Minibinder swaps against an AraC effector-binding domain

A tryptophan, set on a helix among several tyrosines, was the landmark of the binding site on this target, an AraC effector-binding domain-containing protein from Bacillota. The binder was a 70-residue miniprotein with one long helix and four strands.

Target sequence: MDVSYKKQSLTFIGYHTFIDPQKGYEECPAFWEQGYRQRFAHLYNTMTPENALEQAMLDNHIGAYGICLMKDGKLDYWIAGLYSGGEVPSGLEILEVPESIFAMFTTQGPLPDSLQSLNTEIYEKWLPSEGLKHGAMRDMIIEVYSDQDPASPAYECAIWMPVLKGAQL

Starting binder: DDDELLFLIMLLLMAMYMIMMAYMYRRRRGEEDDKKRSFKVAGHKFEYEIKDDKLYFKLPDGKESTFDLS

A model of the two together, with the target as the first chain:
């Protein structure tokens, strides 16, 4: 795994839900069912937008980011893309992430194994050592998916996590 | 522990999406066998299986969650 640190602000566009952890085993599948399967499966199966919502999903690459926010004992989970500046149709929302320092963990290899191994290395090795030195905040976790073939050994993906201190501790 | 449950559900969402991304691209290929798979994150073992276009997750606390992939 490669680790870099970058100070940046981010503007995401996507769809999301709030999940009560005590109901998570029901609400996570429900989000999948009501969001992806019922509303967006047509676009992801055809890659041919039929309306303004589907066009915005395509134009902003909504799906490239899986974002989990942990606030007030609840999860706010987003399927998102980077906002490209167009109109925001009904069914999509903006997430503004103010300027923060991100630890950016990158890996190469086919899904899901590459990202599973990356998560294991972050939580079992980096977080209890370097993560302590950098002040890992853990209130936001971002999965980043490239637009490559996920079966390829060259497939690239990443995890982004906010920290208090960048490369210069 | 409420913080532990919050973290566990976060891991479920992240793992679900990662497996989904892999599955949706591989659906057009040859069939994977139906054996269970597992991985471990932050001391928590997750088990999952994809069968008949459904994703079956078993979480570390023994509870199960099922996602329809069809």
């Amino acid at each position: 795994m490669d680790v870099s640190y970058k100070k940046q602000s981010l503007t995401f566009i996507g769809y999301h839900t709030f999940i009560d952890p005590q109901k998570g085993y029901e609400e996570c599948p429900a989000f999948w069912e009501q969001g992806y399967r019922q509303r967006f499966a047509h676009l992801y199966n055809t890659m041919t937008p039929e309306n303004a919502l589907e066009q915005a999903m395509l134009d902003n690459h909504i799906g490239a980011y899986g974002i989990c926010l942990m606030k007030d004992g609840k999860l706010d989970y987003w399927i998102a893309g980077l906002y490209s500046g167009g109109e925001v149709p009904s069914g999509l929302e903006i997430l503004e992430v103010p300027e923060s320092i991100f630890a950016m963990f990158t890996t190469q290899g086919p899904l899901p194994d590459s990202l599973q191994s990356l998560n294991t290395e972050i939580y079992e090795k980096w977080l209890p050592s370097e993560g302590l030195k950098h002040g890992a905040m853990r209130d936001m976790i971002i999965e980043v998916y490239s637009d490559q073939d996920p079966a390829s050994p060259a497939y690239e993906c990443a995890i982004w996590m906010p920290v208090l201190k960048g490369a210069q501790l | 522990d409420d913080d532990e449950l919050l973290f566990l559900i976060m891991l479920l969402l992240m793992a679900m999406y990662m497996i989904m991304m892999a599955y949706m691209y591989r659906r057009r290929r040859g069939e994977e066998d139906d054996k269970k798979r597992s991985f471990k994150v932050a001391g928590h073992k997750f088990e999952y299986e994809i069968k008949d276009d459904k994703l079956y997750f078993k979480l570390p606390d023994g509870k199960e969650s099922t996602f329809d992939l069809s």

All structures and binding outcomes here came from computation, not measurement. In the starting model, the binder's helix ran from the target's Pro21, past Trp32, to Pro150, while its strands touched the target on either side. Each mutant was made from the best design so far, called the parent, and compared with it.

1. F7V/L8F/S65N was predicted to bind far worse. In the parent, helix residue Phe7 lay against the target's Tyr123 and Arg138, Leu8 grazed target Tyr25, and strand residue Ser65 hydrogen-bonded to that tyrosine's backbone. The mutant could not be placed reliably, so the harmful swap could not be identified.

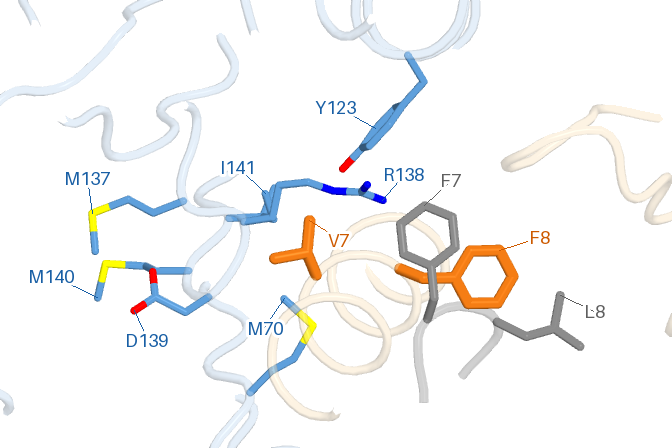
F7V/L8F overlaid on the parent's pose near target Tyr123 and Arg138, with old side chains gray, new ones orange and target residues blue. Only one of the repeated predictions is pictured each time, with dashes for its possible hydrogen bonds; some don't hold up in repeat predictions, and the text doesn't count them.

2. L13M/M14R/E49Q increased predicted affinity and became the parent. The pose shifted. On the helix, Met13 kept leucine's contacts with the target's Ile19, Cys28 and Tyr77 and also reached Phe31 and Trp32. Met14 had rested against target Glu143, whereas Arg14 formed a salt bridge with it and a hydrogen bond to Asn119. Strand position 49 made no lasting contact in either form. Pairing the acid was a plausible source of the gain, though the swaps were not separated.

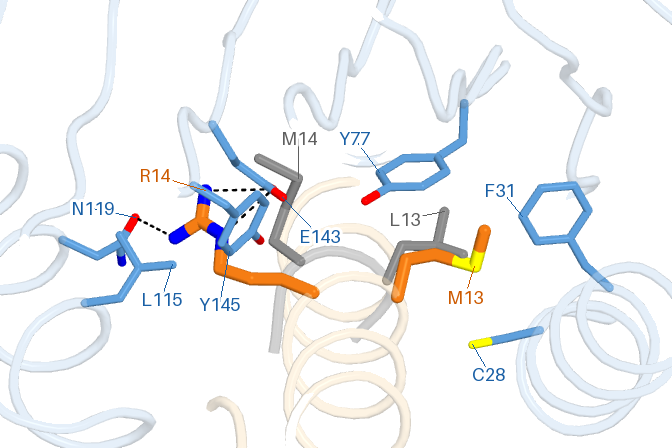
L13M/M14R with target Cys28, Phe31, Tyr77, Asn119 and Glu143.

3. I9Q underperformed the parent in silico. Early in the helix, Ile9 had packed against the target's Pro21 and Gly24. Glutamine touched Ile19 and Gly24 but lost the proline and found no hydrogen-bond partner on the target. A polar amide probably suited this nonpolar patch less well than a branched hydrocarbon.

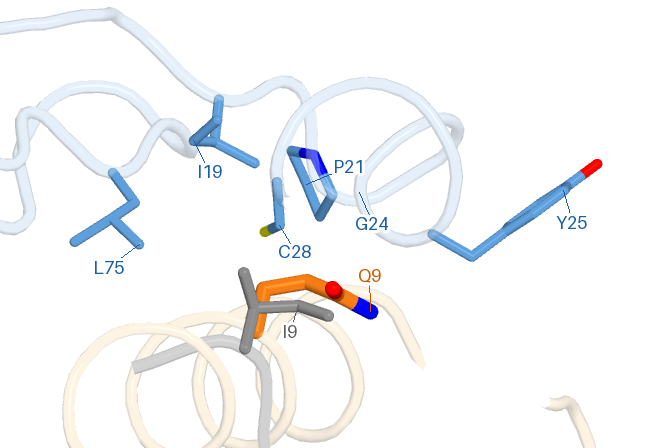
I9Q with target Ile19, Pro21 and Gly24.

4. For R14F/F67R, predicted affinity was far lower. Phe14 still touched the target's Glu143 but could supply neither the salt bridge nor the hydrogen bond to Asn119. On the last strand, Phe67 had lain against target Pro29 and Glu33, while Arg67 sat by Glu26 and Ala30. The binder moved, and its Leu5 lost target Pro21 and Gln22. Either swap could have been responsible.

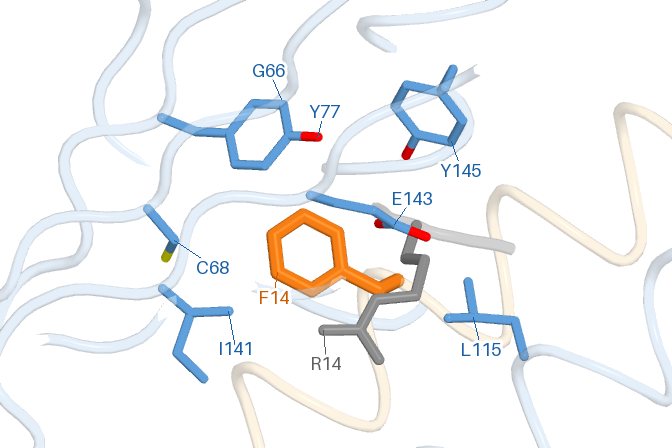
R14F with target Leu115, Ile141 and Glu143.

5. L59Y left predicted affinity about the same, and the parent was retained. Leu59, on the third strand, packed against the target's Tyr25. Tyrosine kept that contact and added a hydrogen bond to the same residue's backbone. Small losses elsewhere, including binder Met20's contact with target Trp32, may have offset the new bond.

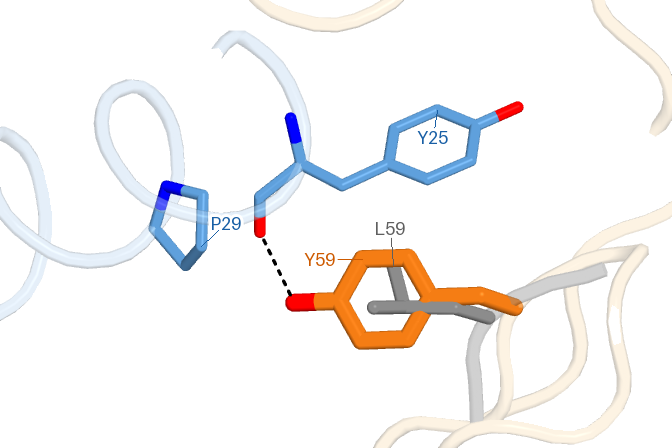
L59Y with target Tyr25 and Pro29.

6. R14M/Y25R was predicted to bind worse. Met14 packed against the target's Leu111, Pro112 and Leu115 in a shifted pose, without arginine's salt bridge to Glu143. Late in the helix, the binder's Tyr25 had covered the target loop from Gln148 to Pro150, and Arg25 contacted only Asp149, through a salt bridge. That new charge pair apparently did not make up for the combined losses.

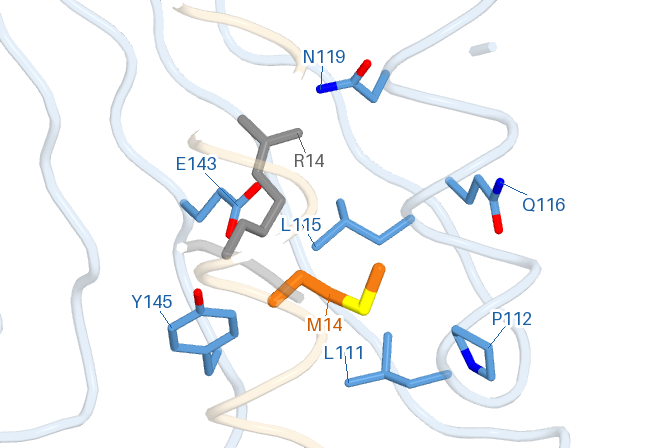
R14M with target Leu111, Pro112, Leu115 and Glu143.

7. Y17H outperformed the parent in silico and replaced it. In the middle of the helix, Tyr17 had sat among the target's Trp32, Ile79 and Tyr145, hydrogen-bonded to the Gly63 backbone. Histidine preserved these interactions and added packing and a hydrogen bond with Tyr77. Its smaller ring, with two nitrogens, seemed a better match for an aromatic pocket containing polar partners. Binder Arg14 also gained a hydrogen bond to target Tyr123.

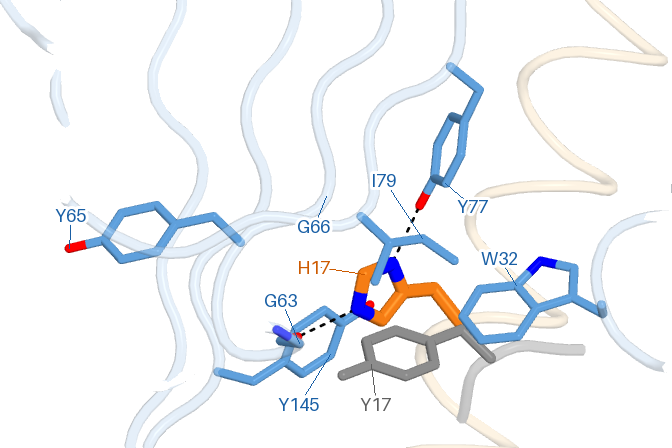
Y17H with target Trp32, Gly63, Tyr77, Ile79 and Tyr145.

8. With L8V/Y25E, predicted affinity decreased sharply. The parent's Leu8 packed against target Tyr25, while the binder's own Tyr25 lay along Gln148 to Pro150 and hydrogen-bonded to the Asp149 backbone. No trustworthy model of the complex emerged. Glutamate might have been repelled by the target's Asp147 and Asp149, but the shorter side chain at position 8 could also have mattered.

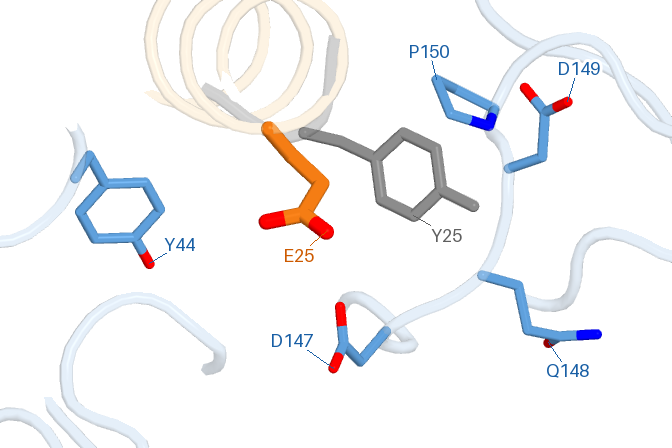
Y25E overlaid on the parent's pose beside target Asp147, Gln148, Asp149 and Pro150.

9. I9K/F57I was predicted to bind worse. Ile9 had fitted against the target's Pro21, Gly24 and Tyr25. Lysine gave up the first two, but formed a salt bridge with Glu27 and hydrogen bonds to the backbones of Asp20 and Lys23. As with glutamine, polarity may have been a poor trade for snug packing. Strand position 57 had no persistent target contact, though its swap could have affected the binder's fold.

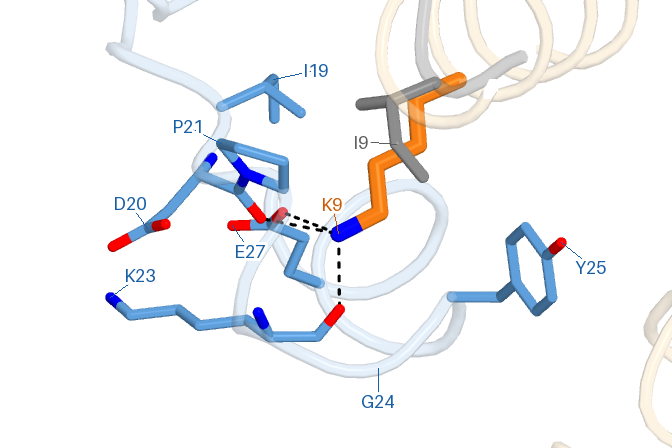
I9K with target Asp20, Pro21, Lys23, Gly24 and Glu27.

10. Predicted affinity was higher for F39Y/F67L, which became the parent. On the first strand, Tyr39 kept phenylalanine's packing against the target's Leu115 and Gln116, and added contact with Pro112 and a hydrogen bond to Asn119. Leu67 retained target Trp32 and Glu33 and picked up Pro29. Both swaps broadened their contacts, so either could have contributed.

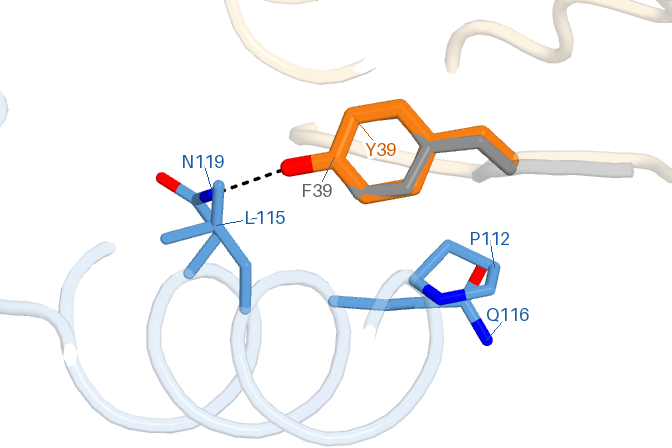
F39Y with target Pro112, Leu115, Gln116 and Asn119.

11. R14M/H17Y, which restored two starting residues, underperformed by a wide margin in silico. Met14 packed against the target's Tyr77, Ile141 and Glu143, but arginine's bonds to Glu143, Asn119 and Tyr123 were gone. Tyr17 kept target Trp32 and Tyr145 while losing Ile79 and histidine's hydrogen bonds to Gly63 and Tyr77. The pose shifted, consistent with these polar interactions having held the helix in place.

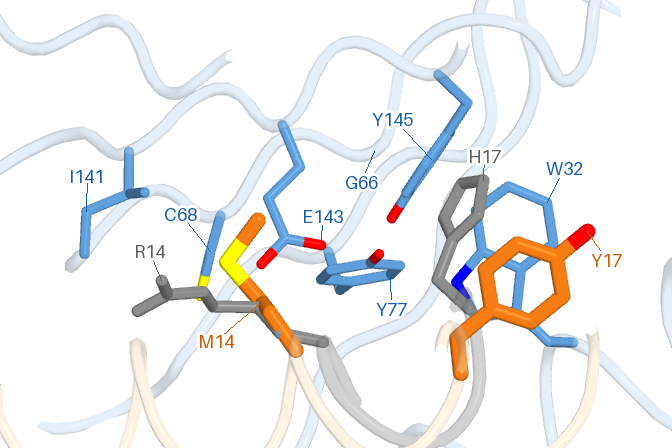
R14M/H17Y with target Trp32, Tyr77, Ile141, Glu143 and Tyr145.

12. M20K/D68S was predicted to bind much worse. Helix residue Met20 had packed against the target's Trp32 and Tyr36, whereas lysine lay by Pro29 and Glu33 in an altered pose. On the last strand, Asp68 had formed a salt bridge with target Arg37, and serine made no lasting contact. Losing the aromatic packing, the charge pair or both could explain the result.

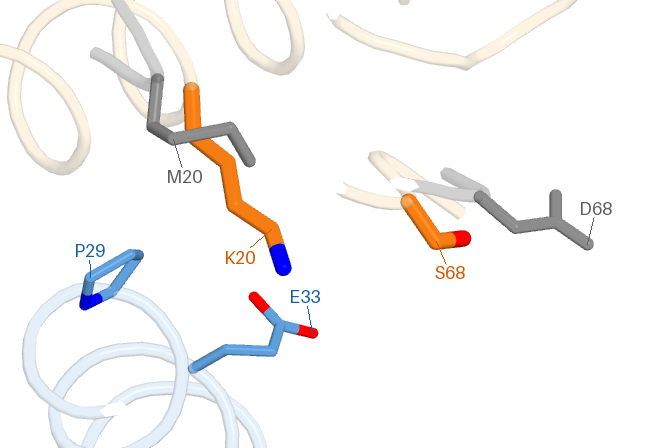
M20K/D68S with target Pro29 and Glu33, the parent overlaid on the mutant's pose.

13. Y25R/Y48R greatly decreased predicted affinity. In place of tyrosine's packing along the target's Gln148 to Pro150, Arg25 touched Pro150, formed a salt bridge with Asp147 and hydrogen-bonded to the Ser146 and Gln148 backbones. Strand residue Tyr48 had only brushed target Pro112, and Arg48 made no persistent contact. Binder Arg14 lost its bond to target Tyr123, but the contacts did not readily explain so large a drop.

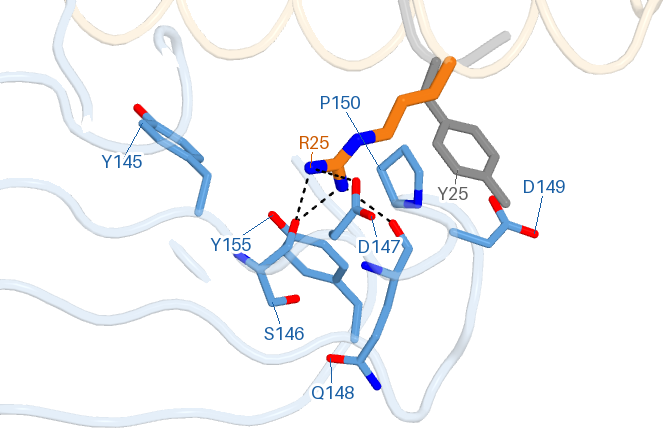
Y25R with target Ser146, Asp147, Gln148 and Pro150.

14. Predicted affinity was far lower for L12R/M24F/R28A. Along the parent's helix, Leu12 touched the target's Cys28, Met24 nestled among Tyr36, Phe40 and Tyr44, and Arg28 packed against Tyr44 and Met47 while pairing with Asp147. The mutant had no dependable placement. A charge beside the cysteine, a rigid ring in the aromatic cluster and the loss of the salt bridge were all possible causes.

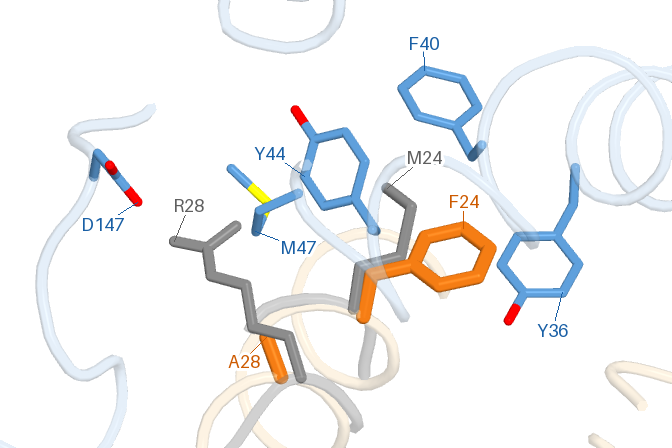
M24F/R28A overlaid on the parent's pose near target Tyr36, Phe40, Tyr44, Met47 and Asp147.

15. H17L/Y25A underperformed in silico. Leu17 still packed against the target's Trp32, Ile79 and Tyr145, but its side chain could not hydrogen-bond to Gly63 or Tyr77. Ala25 kept only target Pro150, losing Gln148 and Asp149. Both swaps removed a ring and hydrogen bonding, suggesting that nonpolar contact alone was insufficient at one or both positions.

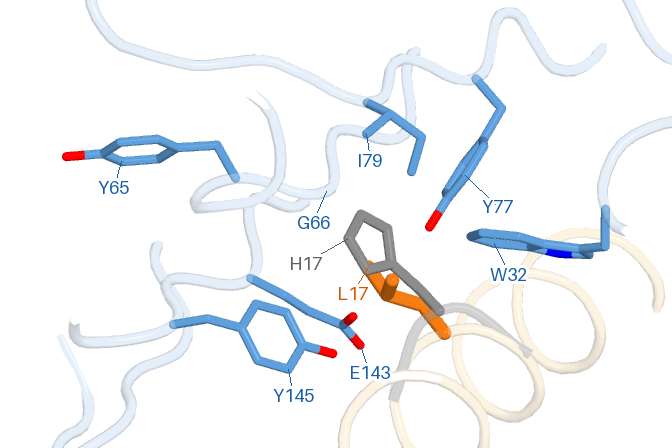
H17L with target Trp32, Tyr77, Ile79 and Tyr145.

16. M13L/Y39F was predicted to bind about as well as the parent, which was kept. Leu13 held the target's Cys28, Leu75 and Tyr77 but lost Phe31 and Trp32. Phe39 held target Leu115 and Gln116 but lost Pro112 and the hydrogen bond to Asn119. Those extra contacts seemed dispensable, pointing indirectly to Arg14 and Leu67 as the likelier sources of the gains in mutants 2 and 10.

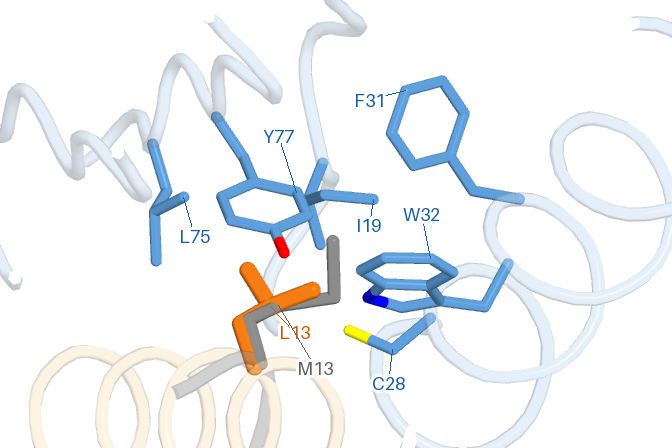
M13L with target Cys28, Phe31, Trp32, Leu75 and Tyr77.

17. I9V/R28V/V41H was predicted to bind far worse. Ile9 had contacted the target's Ile19, Pro21, Gly24 and Tyr25, while the shorter valine merely grazed Pro21. Val28 lost arginine's packing and its salt bridge to target Asp147. On the first strand, His41 kept valine's contacts with target Asn119 and Tyr123 and added a hydrogen bond to Thr120. The losses along the helix probably outweighed that addition.

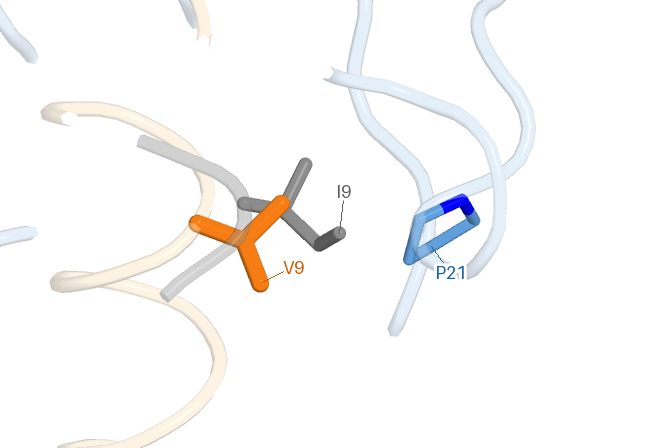
I9V with target Pro21, the parent overlaid on the mutant's pose.

The best design overall was mutant 10, which carried L13M/M14R/Y17H/F39Y/E49Q/F67L relative to the start. It was predicted to bind far better than the starting binder, and its interface was modelled with confidence.

Final binder: DDDELLFLIMLLMRAMHMIMMAYMYRRRRGEEDDKKRSYKVAGHKFEYQIKDDKLYFKLPDGKESTLDLS

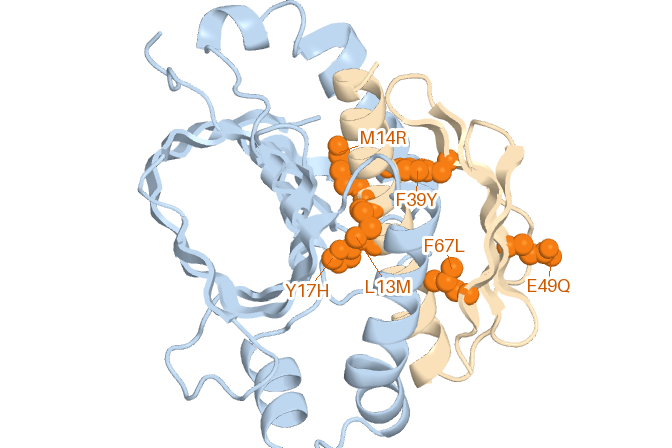
The final complex, with the target pale blue, the binder pale orange and side chains that differ from the start shown as orange spheres.

Taken together, the predictions favored a largely hydrophobic helix with two polar anchors in its middle: Arg14, meeting the target's Glu143, Asn119 and Tyr123, and His17, bonding to Gly63 and Tyr77 beside Trp32. They also favored isoleucine at binder position 9, against the target's Pro21 and Gly24. Support for histidine and isoleucine included single swaps, while support for arginine came only from combined ones.

On similarly combined evidence, the predictions favored keeping binder Met20 and Met24 against the target's aromatic residues, binder Tyr25 along the loop ending at Pro150, and the salt bridges from binder Arg28 and Asp68 to target Asp147 and Arg37. Leucine suited binder position 67, over target Pro29 and Trp32. There was latitude for methionine or leucine at 13, tyrosine or phenylalanine at 39, and leucine or tyrosine at 59. The changes to avoid, by these predictions, were removing the polar anchors, shortening well-packed side chains, and replacing nonpolar or aromatic packing with polar or charged groups, even where a new salt bridge formed.